The target is a bacterial nucleotidyltransferase substrate binding protein of the HI0074 family.

Target sequence: MVLQFMKKLDNFTNCLLVLANADFKLAETNDIYRTGIIGQFNLTFELAWKALQEIMKMHSVEGAVTGSPREILQLGYKVGFVNDSEVWLLMLKKRNTSVHIYNEDEVNEMIMLIRDSFIPAFVVLKDTLIKKLDEVESDWM

Starting minibinder: SQDEDDIQILALLIRFIAKRQKKLAMLIAELESGKDSEEGAEKLIEQIEEVIEFIEELIEDAIDRLARIAARREARAAQ

This is the structural model for those sequences.
Amino acid sequence: MVLQFMKKLDNFTNCLLVLANADFKLAETNDIYRTGIIGQFNLTFELAWKALQEIMKMHSVEGAVTGSPREILQLGYKVGFVNDSEVWLLMLKKRNTSVHIYNEDEVNEMIMLIRDSFIPAFVVLKDTLIKKLDEVESDWM
Amino acid sequence: SQDEDDIQILALLIRFIAKRQKKLAMLIAELESGKDSEEGAEKLIEQIEEVIEFIEELIEDAIDRLARIAARREARAAQ
Repeated sequence: MVLQFMKKLDNFTNCLLVLANADFKLAETNDIYRTGIIGQFNLTFELAWKALQEIMKMHSVEGAVTGSPREILQLGYKVGFVNDSEVWLLMLKKRNTSVHIYNEDEVNEMIMLIRDSFIPAFVVLKDTLIKKLDEVESDWM
Repeated sequence: SQDEDDIQILALLIRFIAKRQKKLAMLIAELESGKDSEEGAEKLIEQIEEVIEFIEELIEDAIDRLARIAARREARAAQ
């Protein structure tokens, strides 16, 4: 369980690093590059909520074993593992609609949200996951 | 930073290894007591083997994280 979580944390952290180091100046003028940033965000978000689910399972949080991304995020907020539920639910909404982005205004809004709101929230979650790993009291296997 | 994250996890891994080593010592002491049935002794041996394997996996993860830290530090020094 611990080693499985550490793999999920590493995958999440590595994808977050790629996203956080994106050239947002290049994104202003390069359509394919913006699409790449959105794709990297979608992958990072998937890894984030799955890592959150795994750490909640390790803490024996009731209801963590199964659930949709929305249910896992809401549970994480309820138990104090997720700080800003509005940002995370907005991420989910944007991930769910990203395949339907057809105009430049929507793309530019998404890129600004990723840079200014979503990446900081991912960083906070990463720090929380490491802290919650330190707090696990059950037998480690 | 990635180095800071890996150092935090290394500290956790060291504590986890120490806990498993204490468990291992307790299982070995019980086996050495000679008070268990033959079936009980066989189960203790299986538990000891499982704890040893888990410790080895934790040590492998710790070594990998040290190597990643070293590689990143060498890359930065080369810039």

All structures and effects on binding here are computational predictions, not measurements.

Trial 1 changes arginine 65 to histidine and arginine 68 to tyrosine. The variant is predicted to perform worse than the parent sequence. Both arginines, on the binder's second helix, form salt bridges with target Asp10. Neither replacement offers a dependable positive charge, and the binder can no longer be placed with confidence.

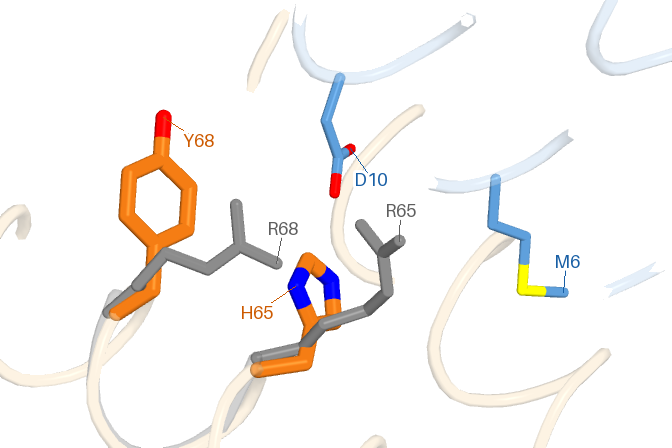
Arginine 65 to histidine and arginine 68 to tyrosine, overlaid on the parent pose near target Met6 and Asp10, with old side chains gray, new ones orange and target residues blue. Dashes in these pictures mark polar contacts in a single prediction; the text counts only contacts that most of the models share.

Trial 2 changes arginine 15 to lysine and phenylalanine 54 to leucine. Predicted affinity comes out about even. On the first helix, lysine preserves the salt bridge to target Asp134. On the second, leucine keeps target Met141 but gives up the ring's contacts with Leu3 and Trp140. The parent sequence stays.

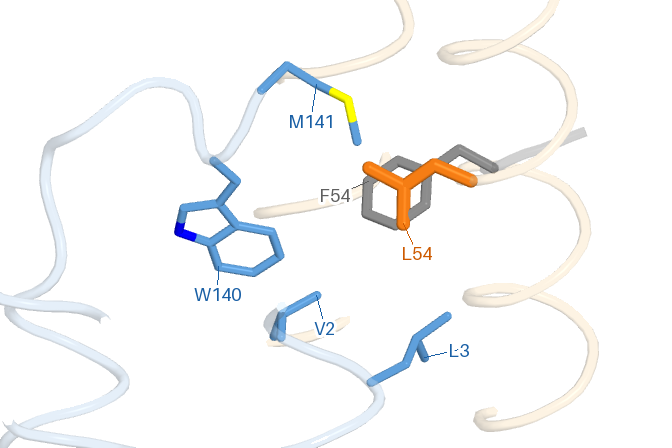
Phenylalanine 54 to leucine, with target Leu3, Trp140 and Met141.

Under trial 3, phenylalanine 16 to aspartate, predicted affinity goes down. The first-helix ring rests against target Trp140, while the variant has no reliable pose. A short, charged side chain is probably a poor partner for that aromatic surface.

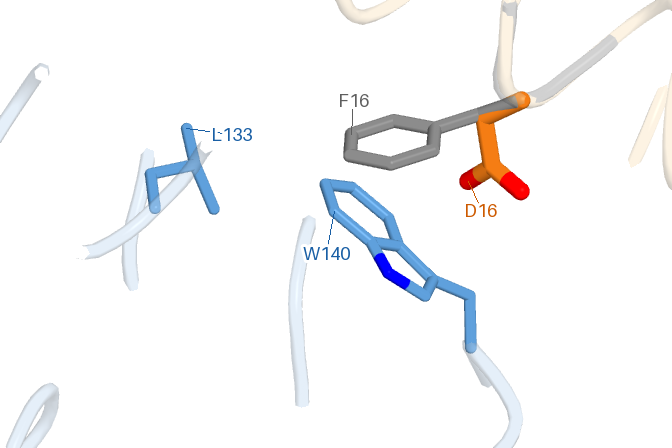
Phenylalanine 16 to aspartate, overlaid on the parent pose beside target Leu133 and Trp140.

Trial 4, leucine 12 to isoleucine, is predicted to perform far better and becomes the parent sequence. Both isomers sit on the first helix against target Leu133 and Asp134, but binder Ile9 now also meets target Ile130. Isoleucine branches closer to the backbone, which may seat the helix more snugly, though the contacts hardly explain so large a gain.

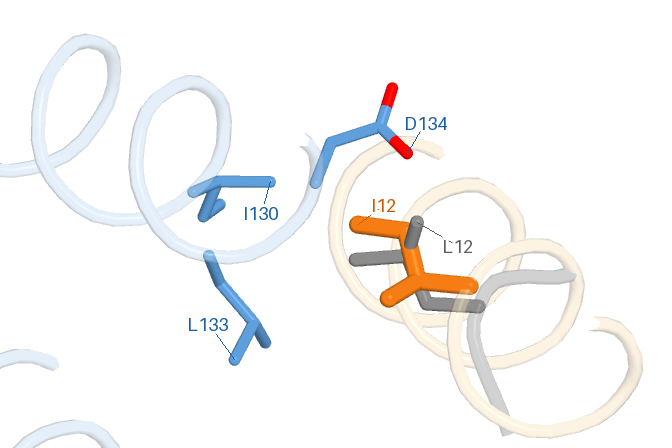
Leucine 12 to isoleucine, with target Ile130, Leu133 and Asp134.

In trial 5, glutamine 8 to arginine, computed affinity comes out level. This first-helix position keeps its contact with target Ile130 and adds a salt bridge to Asp127. Exposed ion pairs often earn little because water competes for both charges, which may apply here. Gln8 stays.

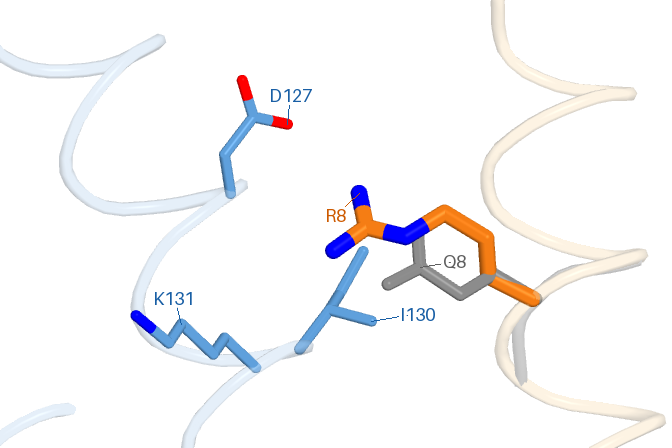
Glutamine 8 to arginine, with target Asp127 and Ile130.

With arginine 65 to leucine in trial 6, predicted affinity drops sharply. The salt bridge to target Asp10 disappears, and leucine finds no lasting contact in exchange. Binder Arg68 is still present, so it apparently cannot cover for its neighbor.

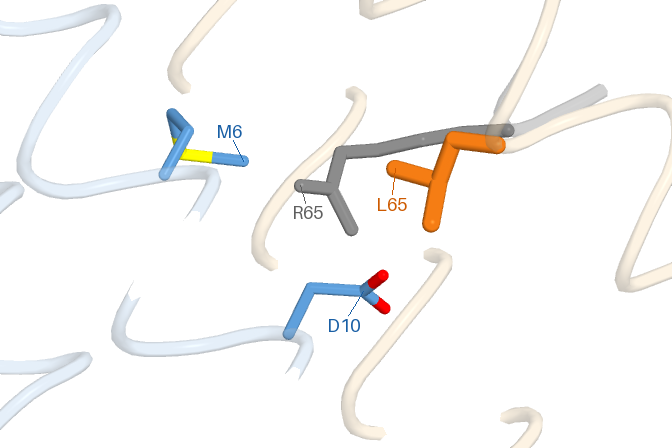
Arginine 65 to leucine, with target Met6 and Asp10.

Trial 7, valine 51 to threonine, performs on a par with the parent sequence in the prediction and is not kept. Neither of these similarly shaped residues holds a contact with the target from this second-helix position, so the added hydroxyl probably goes unnoticed.

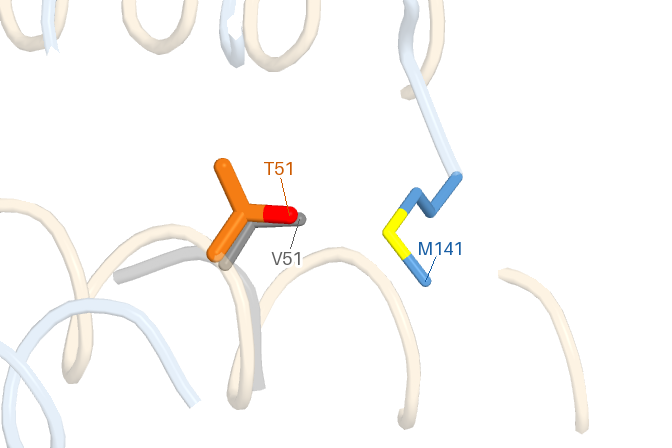
Valine 51 to threonine, with target Met141.

Trial 8 changes lysine 19 to arginine, and modelled affinity comes out even. Lysine lies on the first helix against target Ser138, whereas arginine only grazes Val136, Glu137, Trp140 and Met141. The charge is conserved and no firm interaction is gained, so lysine remains.

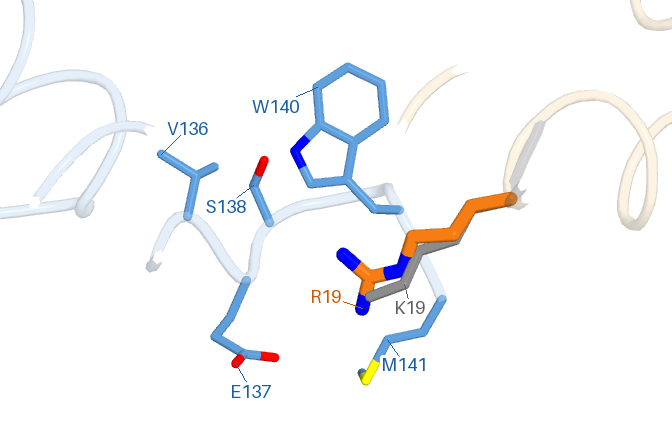
Lysine 19 to arginine, with target Val136, Glu137, Ser138, Trp140 and Met141.

Under trial 9, phenylalanine 16 to leucine, predicted affinity falls. The ring in this parent spans target Val2, Leu133 and Trp140, and leucine reaches only Leu133. Binder Arg15 also loses a hydrogen bond to the backbone of target Asp134. New contacts, including a salt bridge from binder Arg20 to target Glu137, do not compensate. Hydrophobicity without the ring's reach seems insufficient.

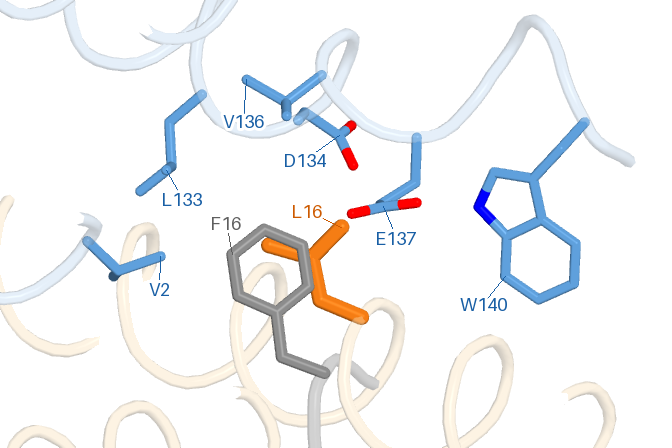
Phenylalanine 16 to leucine, with target Val2, Leu133 and Trp140.

Trial 10 combines phenylalanine 16 to isoleucine with arginine 65 to isoleucine and is predicted to perform far worse. It removes both the ring against target Val2, Leu133 and Trp140 and a charge facing Asp10, leaving no trustworthy pose. The blame cannot be divided, although each position has already proved sensitive alone.

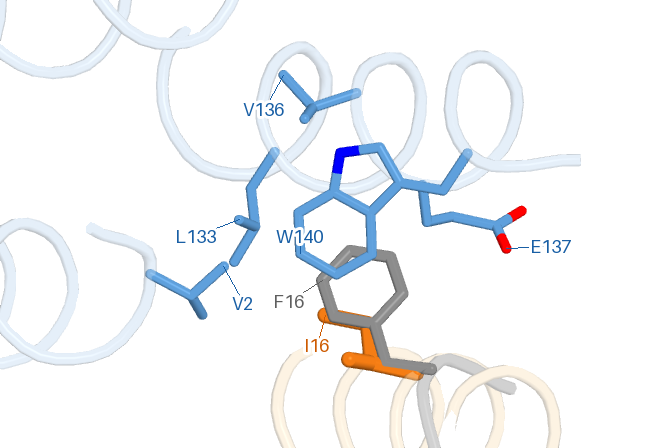
Phenylalanine 16 to isoleucine, with target Val2, Leu133 and Trp140.

Trial 11 changes glutamate 57 to tryptophan and arginine 65 to lysine. Predicted affinity comes out behind. Tryptophan widens a second-helix contact with target Leu3 to include Val2 and Met6, and lysine still pairs with Asp10. However, binder Asp64 now sits near that same target aspartate. Repulsion may contribute, but neither substitution can be singled out.

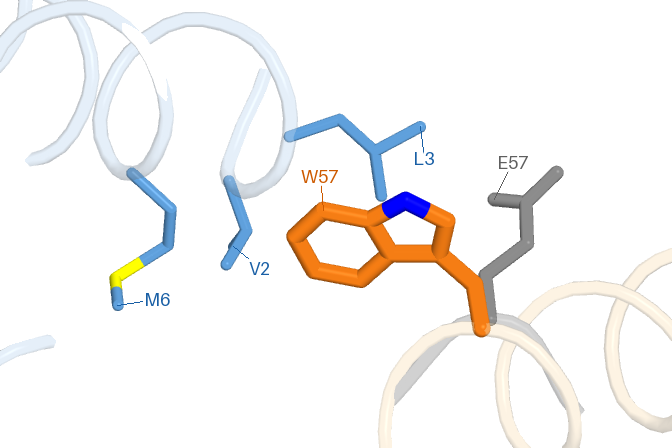
Glutamate 57 to tryptophan, with target Val2, Leu3 and Met6.

With glutamine 8 to arginine and isoleucine 9 to leucine in trial 12, predicted affinity goes up, and both are carried forward. Arg8 again pairs with target Asp127. Position 9, which touched only target Ile130, now also reaches the target's Met6 and Leu9. Since arginine alone made little difference, the leucine's broader hydrophobic packing probably matters, alone or together with it.

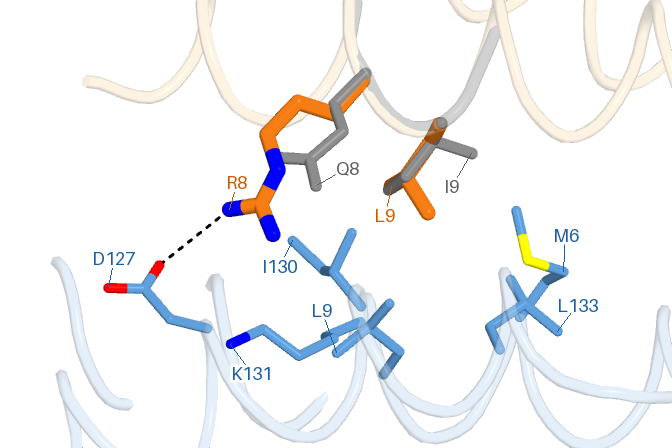
Isoleucine 9 to leucine and glutamine 8 to arginine, with target Met6, Leu9, Asp127 and Ile130.

Trial 13, glutamate 49 to arginine plus aspartate 61 to methionine, is predicted to perform better and becomes the parent sequence. Both are on the second helix, where position 49 has no stable target contact either way. Asp61 only brushes target Leu3 and Met6, while methionine settles against both and Val2. Binder Leu13 and Glu57 lose their packing, and binder Asp64 approaches target Asp10. A flexible nonpolar chain plausibly suits this greasy patch, but the substitutions are not tested separately.

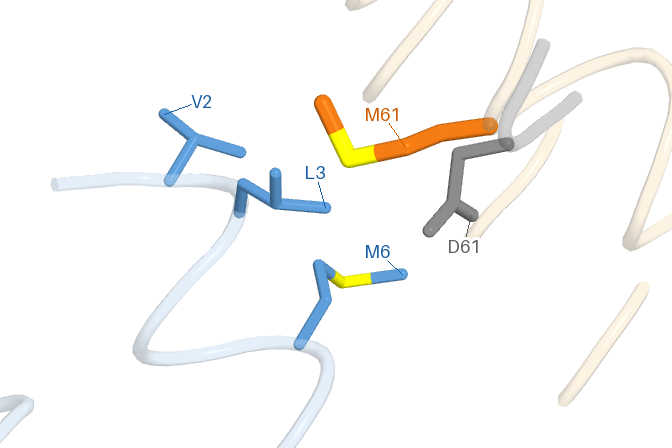
Aspartate 61 to methionine, with target Val2, Leu3 and Met6.

Trial 14 tries lysine 19 to arginine on this newer parent, and computed affinity comes out even. Lysine's packing against target Ser138 gives way to glancing contact with Val136 and Ser138. The larger charged group again seems to add nothing, and lysine stays.

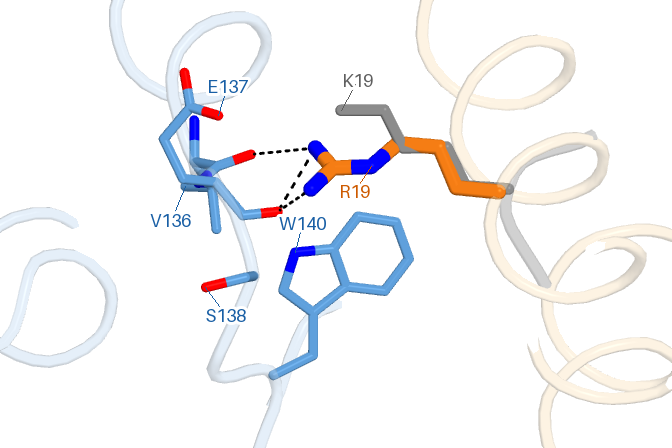
Lysine 19 to arginine, with target Val136 and Ser138.

Under trial 15, phenylalanine 54 to isoleucine, predicted affinity holds steady and the parent sequence is retained. Isoleucine keeps target Met141 but loses Val2 and Trp140. Together with the earlier leucine, this suggests that the ring is dispensable here, unlike at position 16.

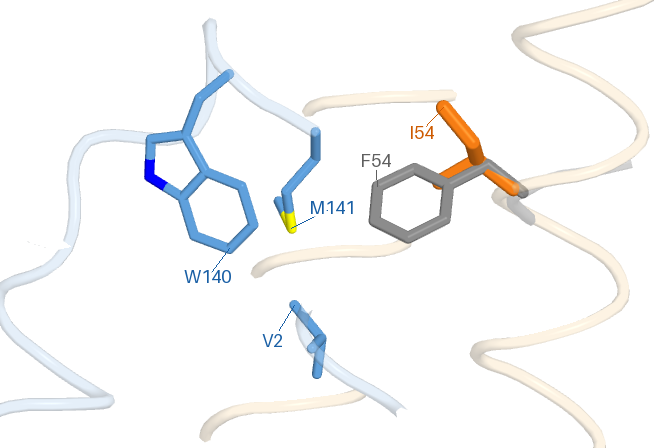
Phenylalanine 54 to isoleucine, with target Val2, Trp140 and Met141.

Trial 16, isoleucine 12 to leucine, is predicted to perform far worse. The position still touches target Leu133 and Asp134, and binder Arg20 even gains a salt bridge and a backbone hydrogen bond to target Asp139. The contacts do not explain the loss, but it mirrors trial 4 and points to a preference for isoleucine's shape.

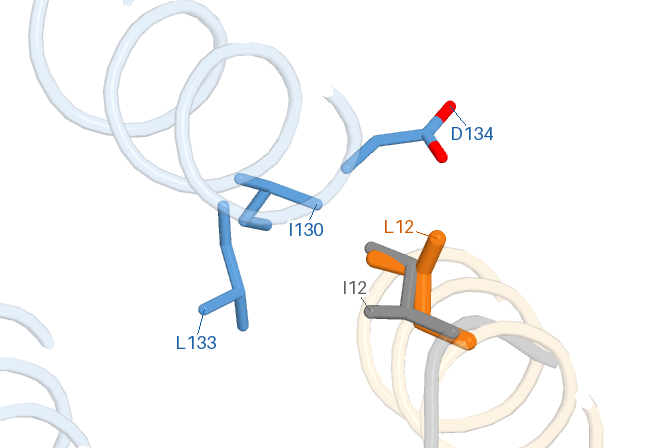
Isoleucine 12 to leucine, with target Leu133 and Asp134.

Trial 17 changes arginine 8 to lysine and leucine 9 to tyrosine. Predicted affinity comes out far behind. Lysine holds neither target Asp127 nor Ile130, and tyrosine keeps the target's Leu9 and Ile130 but loses Met6. Binder Met61 slips off target Val2 as other contacts form with Leu3 and Met6. The bulky phenol may fit poorly, though either substitution could be responsible.

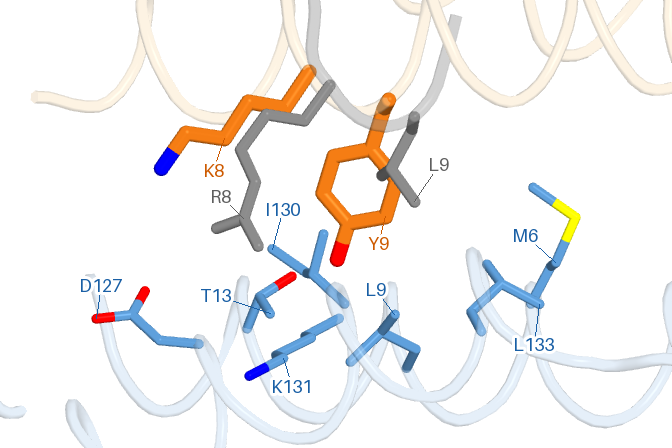
Leucine 9 to tyrosine and arginine 8 to lysine, with target Met6, Leu9, Asp127 and Ile130.

With leucine 13 to lysine and phenylalanine 54 to tyrosine in trial 18, predicted affinity goes down. First-helix Leu13 only skims target Val2 and Met6, whereas lysine pairs with Asp10. Tyrosine leaves target Val2, Trp140 and Met141 for Leu3 and a hydrogen bond to Asp139. The binder shifts, its Arg8 switching from target Asp127 to Asp134, its Leu9 losing target Met6 and its Met61 losing target Val2. The new polar contacts may come at the cost of better packing.

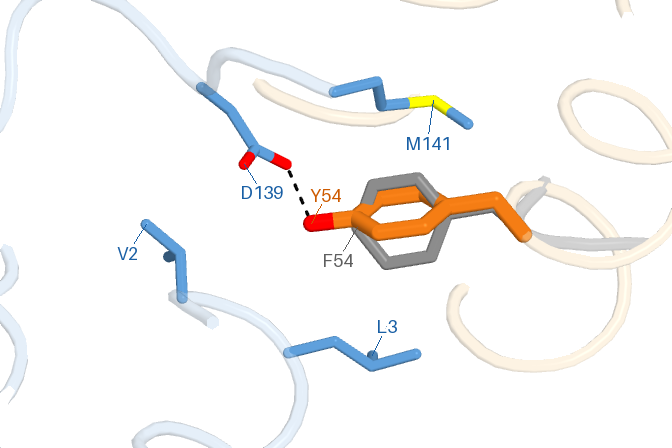
Phenylalanine 54 to tyrosine, with the old binder overlaid on the new pose near target Val2, Leu3, Asp139 and Met141.

Trial 19, arginine 20 to asparagine, is predicted to perform better and is kept. The first-helix arginine hydrogen bonds to the backbone of target Ser138 and Met141, while asparagine merely brushes Trp140. Binder Ile12, Phe16 and Lys19 now all lie against target Glu137, although Phe16 loses target Leu133. The shorter side chain may let this end of the target settle closer.

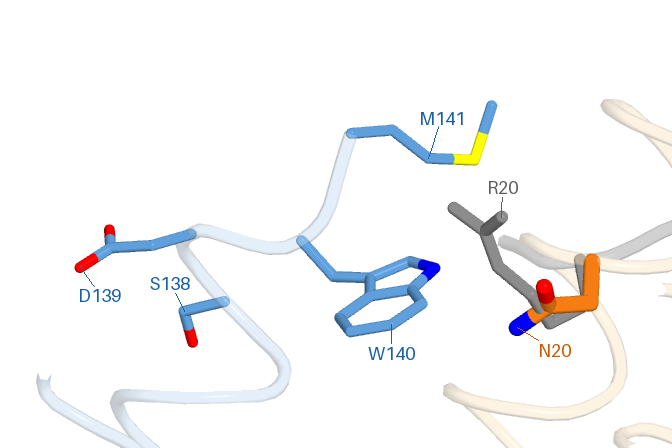
Arginine 20 to asparagine, with target Ser138, Trp140 and Met141.

That variant is the best overall, with a confidently modelled interface and predicted binding far better than at the start. It carries Arg8, Leu9, Ile12, Asn20, Arg49 and Met61.

Final sequence: SQDEDDIRLLAILIRFIAKNQKKLAMLIAELESGKDSEEGAEKLIEQIREVIEFIEELIEMAIDRLARIAARREARAAQ

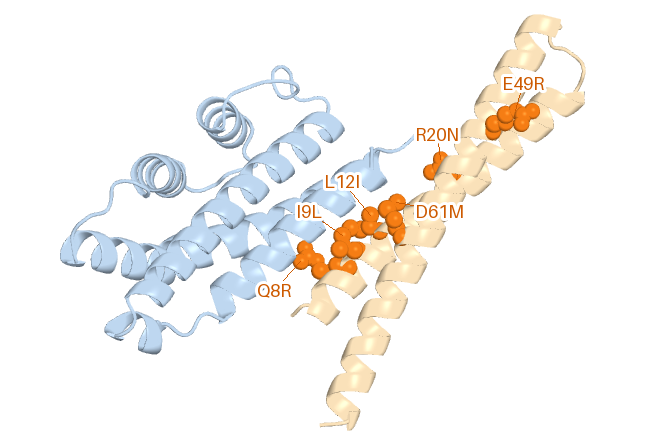
The final complex, with the target pale blue, the binder pale orange and side chains that differ from the start as orange spheres.

For this target, the predictions favor a closely fitted hydrophobic center. On the binder, that means isoleucine at 12 against target Leu133 and Asp134, phenylalanine at 16 against target Val2 and Trp140, and probably leucine at 9 against target Met6, Leu9 and Ile130. Methionine at 61, introduced alongside Arg49, covers target Val2, Leu3 and Met6. Position 54 accepts smaller hydrophobic residues.

Around that center, they favor positive charges facing the target's acids. Binder Arg65 has the clearest support, sharing target Asp10 with Arg68. Binder Arg8 meets target Asp127, position 15 accepts arginine or lysine opposite target Asp134, and Lys19 meets target Glu137. At 20, a short asparagine is preferred to arginine.

The predictions argue against leucine at 12, losing the ring at 16 and removing the charge at 65. Tyrosine at 9 or 54 and tryptophan at 57 are suspect, though each appears only in a pair. An extra salt bridge or hydrogen bond is not enough reason to keep a substitution, especially if it disturbs the packing.